# A nanobody against an archaeal zinc ribbon protein

A phenylalanine on a short helix is the landmark of this site, its ring offering a greasy surface among charged neighbours. It belongs to the target, a putative zinc ribbon domain-containing protein from Archaea. The binder is a nanobody. Every structure and every verdict on binding here is predicted by computer, not measured.

Target: MEGNPCESCNRPMHSEKNHGGGFAGNPYCDFCTDGDGNLNSFEEIRKGMVDFAVSRDDIGTREAQEVANQHLRKMPAWRHLYEAE

Starting nanobody: QVQLAESGGGLVQPGGSLRLSCSASGGIDVFLEVGWYRQAPGKQRELVASIKLNGGVTTNYADSVKGRFTISRDNVEKRVYLEMNNLKPEDTAVYYCNAAHYNSEYWGQGTQVTVSS

Co-folded model of the target and the binder:
């Protein structure tokens, strides 16, 4: 029924093609992975989300970064990067 | 605030051609994937063609349209097109543009394509 959410961005994956590399066992979606199904860097994914927020919501980069961080800190793939040192 | 707009639908004879166009407020180029879906009366919406914009350009087609339909993007006009050739009555449907960026997804209102004698 509902697709499994991507563990990098929370995108619902409704079909095999939505999974990285076209492999249904991949917990990451095709947007978050390269052509072989390997997870892209945190910096690349975060930048993509920031740029989209700036473009869509007409907000400043700092505000867009905060929105992206609020989303990504909840993701299984990235929460470890937000933990205190 | 993202608005998608489709155009190019209409009535055409079997064997004819149409080109659908999709644009978005703020530019279609900000999305990672754009696709065309269609829905005939009483049927479920189905993927027709999609084009991925992350990294290299990758296209995907439903088996029923391979060799007849072509999806493409124009980076200057910031549009995505679906060129439909050798149209058949079974291609009759409302065609919807879909655009996605990670966990965000948007749909247009649809444009009617009718293939009839």
């Amino acid at each position: 029924m509902e697709g499994n959410p991507c563990e990098s961005c929370n995108r619902p994956m409704h079909s095999e093609k939505n999974h990285g590399g076209g492999f249904a066992g991949n917990p990451y979606c095709d947007f978050c992975t390269d052509g072989d199904g390997n997870l892209n860097s945190f910096e690349e994914i975060r930048k993509g989300m920031v740029d989209f927020a700036v473009s869509r919501d007409d907000i400043g980069t700092r505000e867009a970064q905060e929105v992206a961080n609020q989303h990504l800190r909840k993701m299984p793939a990235w929460r470890h990067l937000y933990e205190a040192e | 605030q993202v608005q998608l707009a489709e155009s190019g639908g209409g009535l055409v004879q079997p064997g004819g051609s149409l080109r659908l166009s999709c644009s978005a407020s703020g530019g279609i180029d900000v999305f990672l994937e754009v696709g065309w879906y269609r829905q005939a009366p009483g049927k479920q919406r189905e993927l027709v063609a999609s084009i991925k914009l992350n990294g290299g350009v990758t296209t995907n087609y439903a088996d029923s349209v391979k060799g007849r339909f072509t999806i493409s993007r124009d980076n200057v006009e910031k549009r995505v097109y679906l060129e439909m050739n050798n149209l058949k009555p079974e291609d009759t449907a409302v065609y919807y543009c879909n655009a996605a960026h990670y966990n965000s997804e948007y749909w247009g209102q649809g444009t009617q394509v009718t293939v009839s004698s």

Numbering runs sequentially along each chain, with no antibody scheme. That phenylalanine is target F31, and the binder has an F31 too. Replacements always refer to the binder.

At the start, binder L32, E33 and A100 lie against target F31, while binder V30, F31 and H101 meet target F52. Y102 of CDR3 sits in a pocket formed by target C9, F31, C32, I45, G48 and M49. Binder E33 and K52 form salt bridges with target R11 and D30, respectively. This design is the first running best.

## The rim of the pocket

V30I+K52R+N103H is expected to be a stronger binder than the start. In CDR1, the longer I30 keeps target F52 and also reaches R56. In CDR2, R52 retains the salt bridge to target D30 and adds contact with target F31. In CDR3, where asparagine only grazed the surface, H103 rests against target N10, M49 and H71, hydrogen-bonding to the last. Each larger side chain covers more target, so the credit cannot be divided. All three carry forward into the new running best.

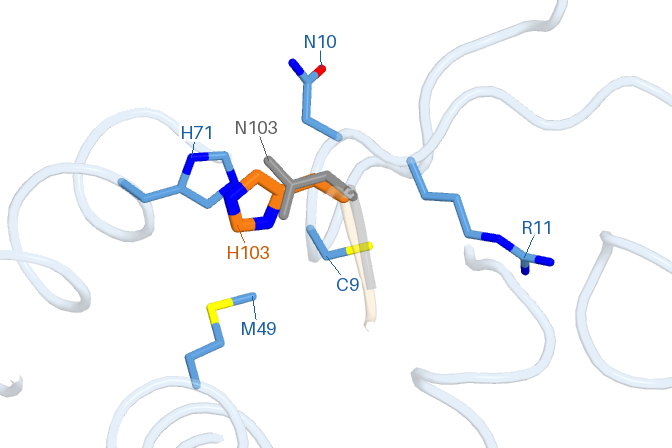
N103H beside target C9, N10, R11, M49 and H71, with the old side chain gray, the new one orange and target residues blue. Throughout, dashed lines are the polar contacts of just the one model drawn; the description keeps to bonds found in a majority of the models.

With F31I+S104N, predicted affinity is lower than for the running best. Binder F31 lay against target F52, which isoleucine hardly reaches. N104 keeps serine's contact with F52 and adds a hydrogen bond to target R56, but binder R52 loses its salt bridge and H103 its hydrogen bond. These losses may outweigh the gain.

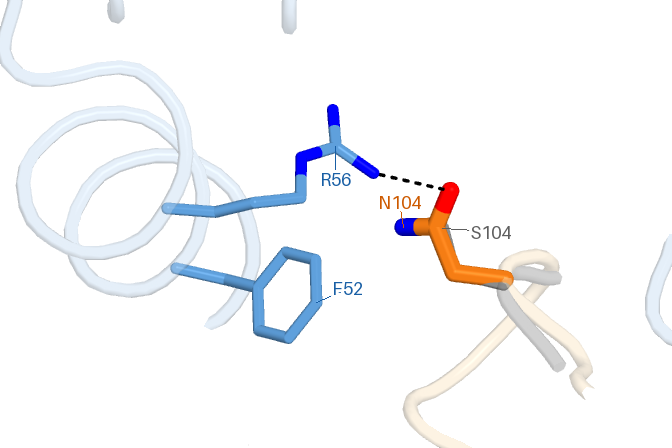
S104N beside target F52 and R56.

L32M+S50G+Y106H underperforms in silico. Methionine meets target F31 as leucine did, glycine gives up a faint contact with target K17, and H106 skims target R56 just as tyrosine does in the running best. Little changes locally, although binder H101 loses its hydrogen bond to the backbone of target G48.

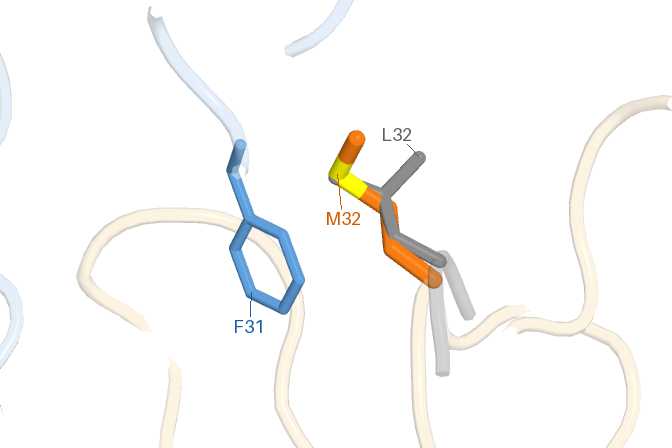
L32M beside target F31.

H103N+Y106T is expected to be a weaker binder. N103 keeps target M49 and makes a backbone hydrogen bond with C9, but gives up histidine's contacts with N10 and H71. T106 has no steady partner, and the bond from binder H101 to target G48 again disappears. Shorter side chains may leave this rim less well covered.

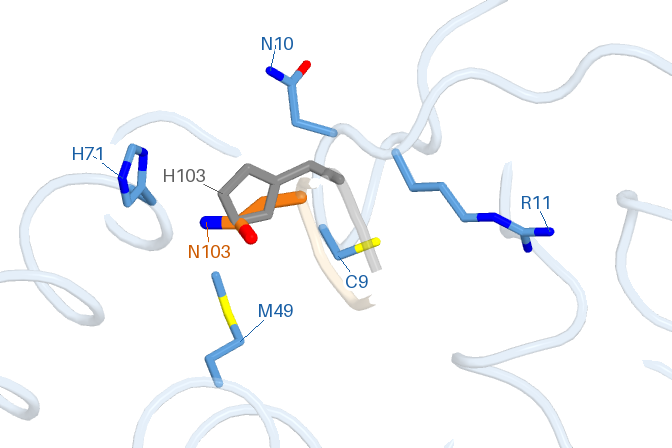
H103N beside target C9, N10, R11, M49 and H71.

Predicted affinity is also lower for L32I+Y106N. Isoleucine preserves the contact with target F31, while N106 loses tyrosine's light touch on target R56. So small a change in contacts does not explain the result.

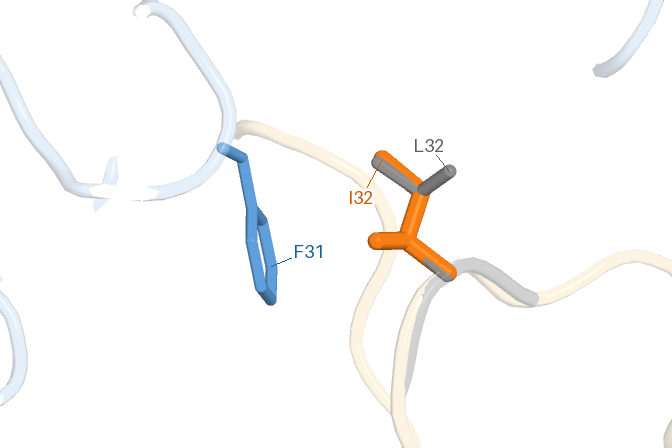
L32I beside target F31.

H103D+S104D performs about as well in silico as the running best, which stays in place. D103 retains target N10 but loses M49 and H71. D104 stays against target F52 and adds a salt bridge to R56. A new charge pair plausibly offsets the lost packing.

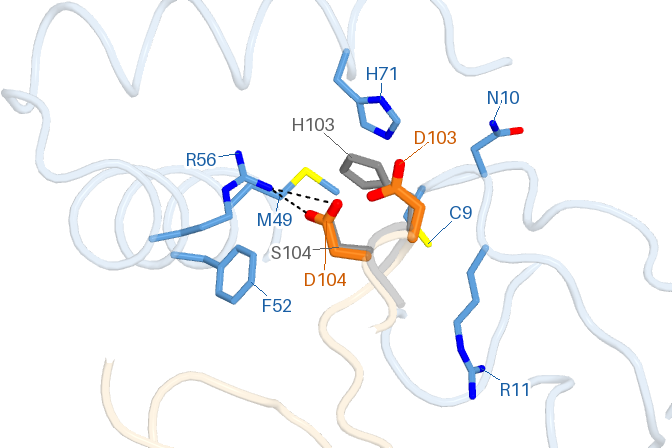
H103D and S104D among target C9, N10, R11, M49, F52, R56 and H71.

## The pocket and its charged edge

E33I+Y102W is expected to be a far weaker binder, and no reliable complex emerges. In the running best, E33 pairs with target K17 and touches target F31, despite lying near the like-charged D30. Isoleucine cannot form that salt bridge, and tryptophan may be too bulky for the pocket tyrosine fills. Either could be responsible.

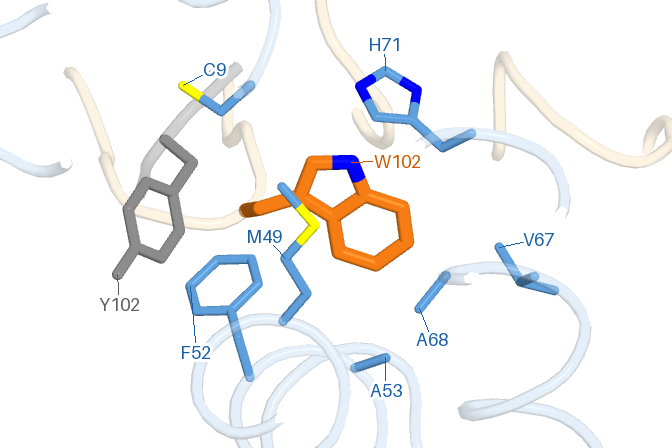
Y102W with target C9, M49, F52, A53, V67, A68 and H71.

F31L+Y102K underperforms badly in silico, also without a trustworthy placement. It removes the binder's aromatic rings from both target F52 and the pocket. A charged lysine would probably be costly among target F31, I45 and M49, though the leucine may contribute too.

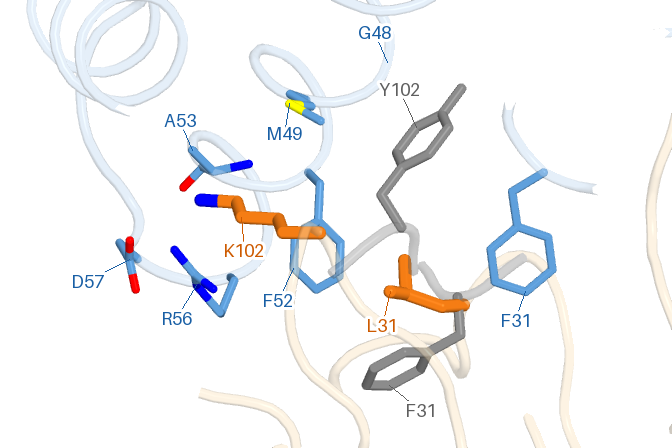
Y102K and F31L, laid onto the earlier design's pose, with target F31, G48, M49, F52, A53, R56 and D57.

For R52A+Y106D, predicted affinity is much lower. Alanine gives up both the salt bridge to target D30 and the contact with target F31. D106 gains a salt bridge to target R56, but other CDR3 contacts rearrange, with losses at target N10, G48 and F52. The new charge pair apparently cannot make up for what is lost.

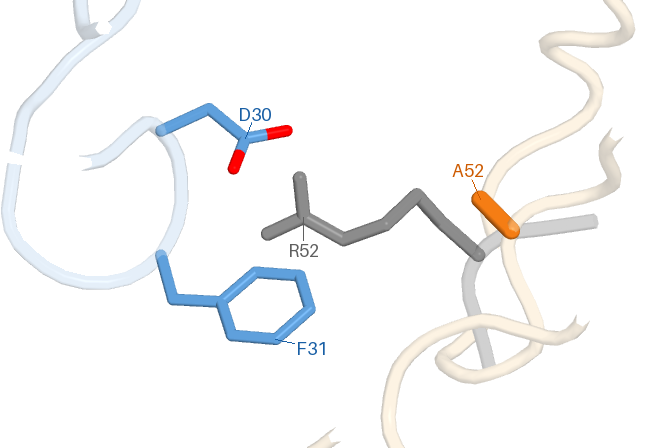
R52A beside target D30 and F31.

E33I+R52K+H103N falls far below the running best in silico, and its binding position is unresolved. K52 and N103 merely restore residues of the starting design, which did dock. Suspicion therefore falls on E33I, which removes the acid facing target K17.

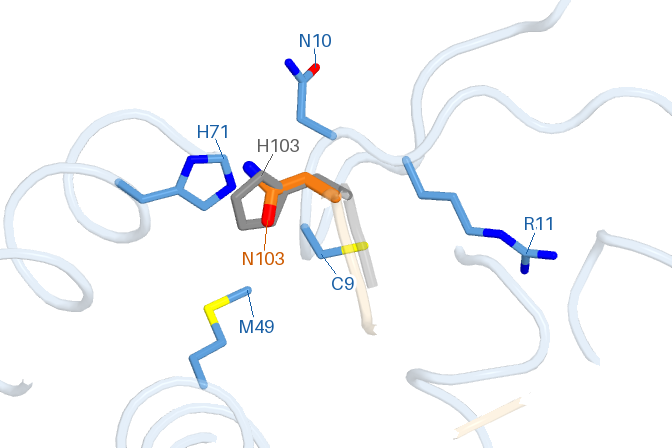
H103N with target C9, N10, R11, M49 and H71.

## CDR3 between target R11 and D57

A100E+S104R outperforms the running best in silico. E100 keeps alanine's contact with target F31 and adds a salt bridge to R11. R104 keeps serine's contact with target F52 and adds one to D57. Both are long side chains that can lie along a ring and end at an opposite charge, which may explain their joint benefit. Binder Y106 now also meets target F52, and the backbone of framework S25 bonds to target R56. This variant becomes the running best.

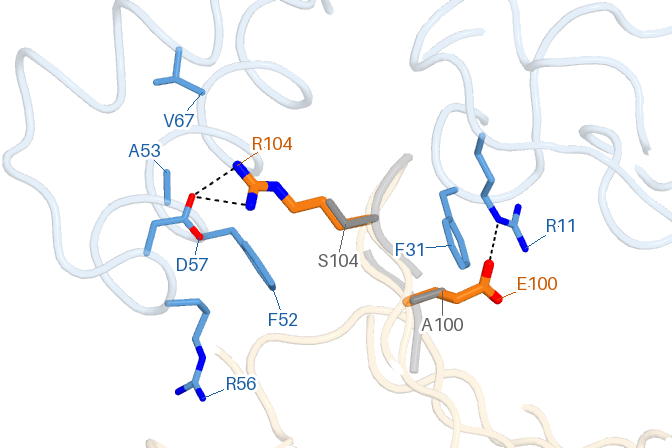
S104R and A100E among target R11, F31, F52, A53, R56, D57 and V67.

G27L+Y102N+R104K is expected to bind far more weakly, with no dependable pose. G27 in CDR1 scarcely touched target R56, and lysine preserves the charge that faced target D57. The likeliest cause is Y102N, since a small polar amide cannot fill the pocket as a ring does, but it is not tested alone.

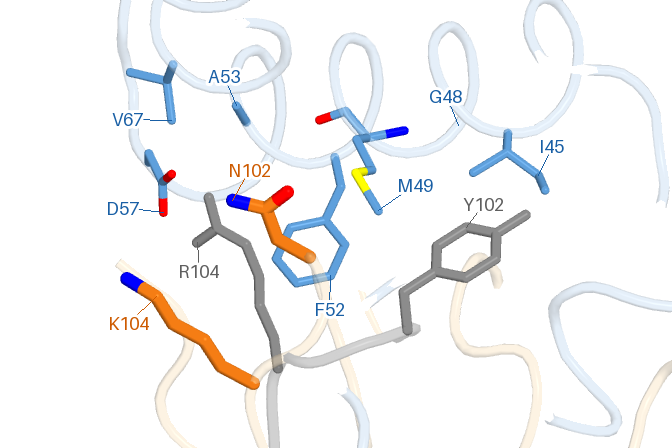
Y102N and R104K, laid onto the earlier design's pose, with target I45, G48, M49, F52, A53, D57 and V67.

Predicted affinity is far lower with H101F+H103G, and the docking is again uncertain. These histidines flank Y102, with H101 against target G48 and F52, and H103 against target M49 and H71. Phenylalanine lacks histidine's hydrogen-bonding nitrogens, while glycine removes a side chain and may loosen the loop.

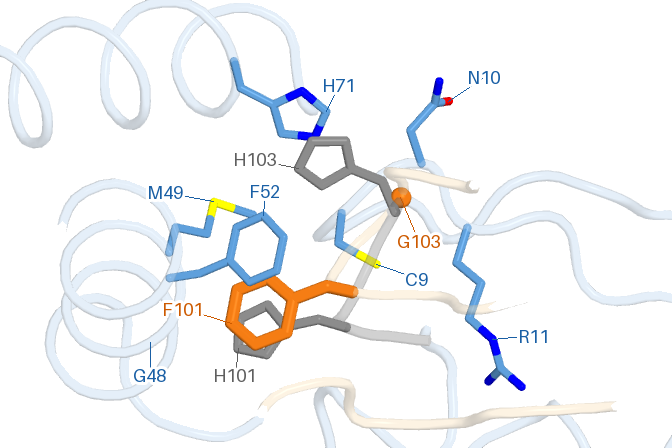
H101F and H103G with target C9, N10, R11, G48, M49, F52 and H71.

## The helix bearing target F52 and R56

L32I+Y106E is expected to be a stronger binder than the running best. I32 meets target F31 as leucine did. E106 trades tyrosine's contact with target F52 for a salt bridge to R56, which also gains contact with binder F31 and a hydrogen bond to the backbone of binder V2. L32I earlier accompanied a loss, so glutamate is the more plausible contributor, though the background has changed. Aspartate made the same bridge in a variant that fared badly, but that one lacked binder R52. Both replacements carry forward.

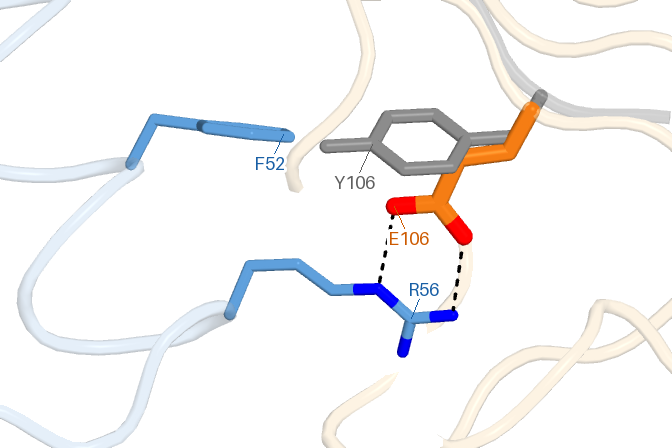
Y106E beside target F52 and R56.

I32Y+R104L underperforms the new running best in silico. Tyrosine still meets target F31 and leucine still meets target F52, but the salt bridge to D57 is gone. So are the hydrogen bonds from binder V2 and S25 to target R56. Nonpolar contact alone seems not to substitute for arginine here.

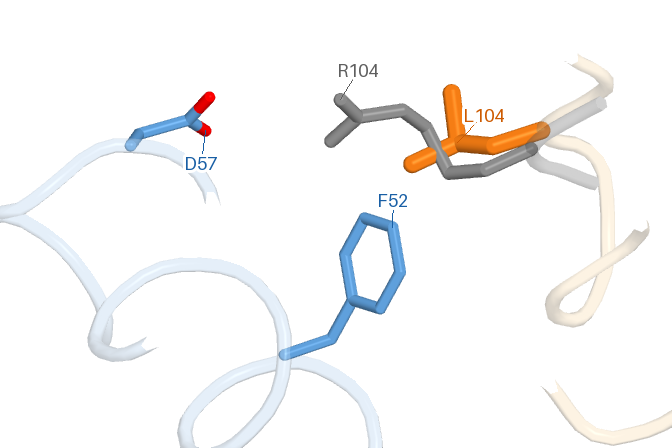
R104L beside target F52 and D57.

With I30A+R104T, predicted affinity is much lower. Both smaller residues still touch target F52, but A30 no longer reaches R56 and T104 cannot form a salt bridge with D57. Binder H101 and H103 also lose their packing against target G48 and M49, suggesting that the disturbance spreads along CDR3.

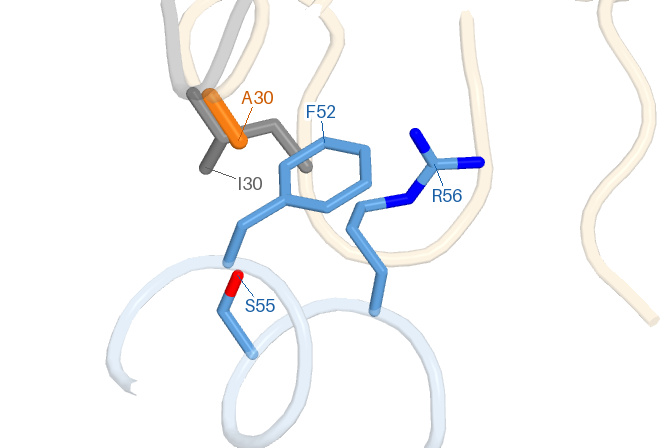
I30A beside target F52, S55 and R56.

I30T+R104S is likewise expected to be a far weaker binder. Threonine is branched like isoleucine but shorter and polar, and it keeps target F52 while losing R56. Serine forfeits the bridge to target D57, and framework hydrogen bonds to R56 are lost too. Since position 104 changes alongside it, the cost of shrinking I30 remains uncertain.

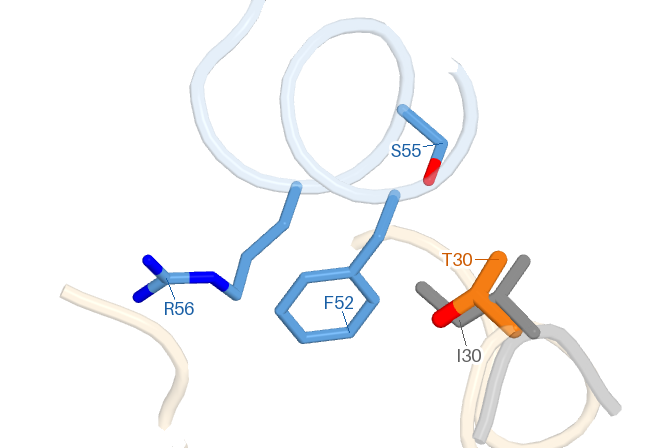
I30T beside target F52, S55 and R56.

## The assembled interface

The best design overall carries V30I+L32I+K52R+A100E+N103H+S104R+Y106E. Its predicted affinity is far higher than that of the start, and its interface is modelled with confidence.

Final nanobody: QVQLAESGGGLVQPGGSLRLSCSASGGIDIFIEVGWYRQAPGKQRELVASIRLNGGVTTNYADSVKGRFTISRDNVEKRVYLEMNNLKPEDTAVYYCNAEHYHREEWGQGTQVTVSS

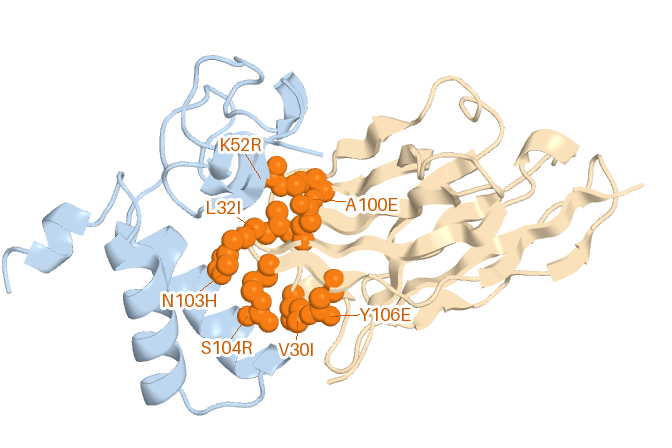
The whole final complex, with the target pale blue, the binder pale orange and side chains that differ from the start as orange spheres.

The predictions favor a nonpolar, aromatic centre. Binder Y102 fills the pocket, flanked by H101 and H103, although aspartate at 103 is tolerated alongside D104. Binder I30 and F31 cover target F52 and R56, and an aliphatic residue at 32 lies against target F31.

Around that centre, they favor long side chains with matching charges: binder E33 for target K17, R52 for D30, E100 for R11, R104 for D57, and E106 for R56.

The changes to avoid are replacing Y102 with a larger, charged or small polar residue, stripping the charge from 33, 52 or 104, shrinking 30 or 31, and replacing both flanking histidines. Because replacements come in groups, each of these single-position preferences remains an inference.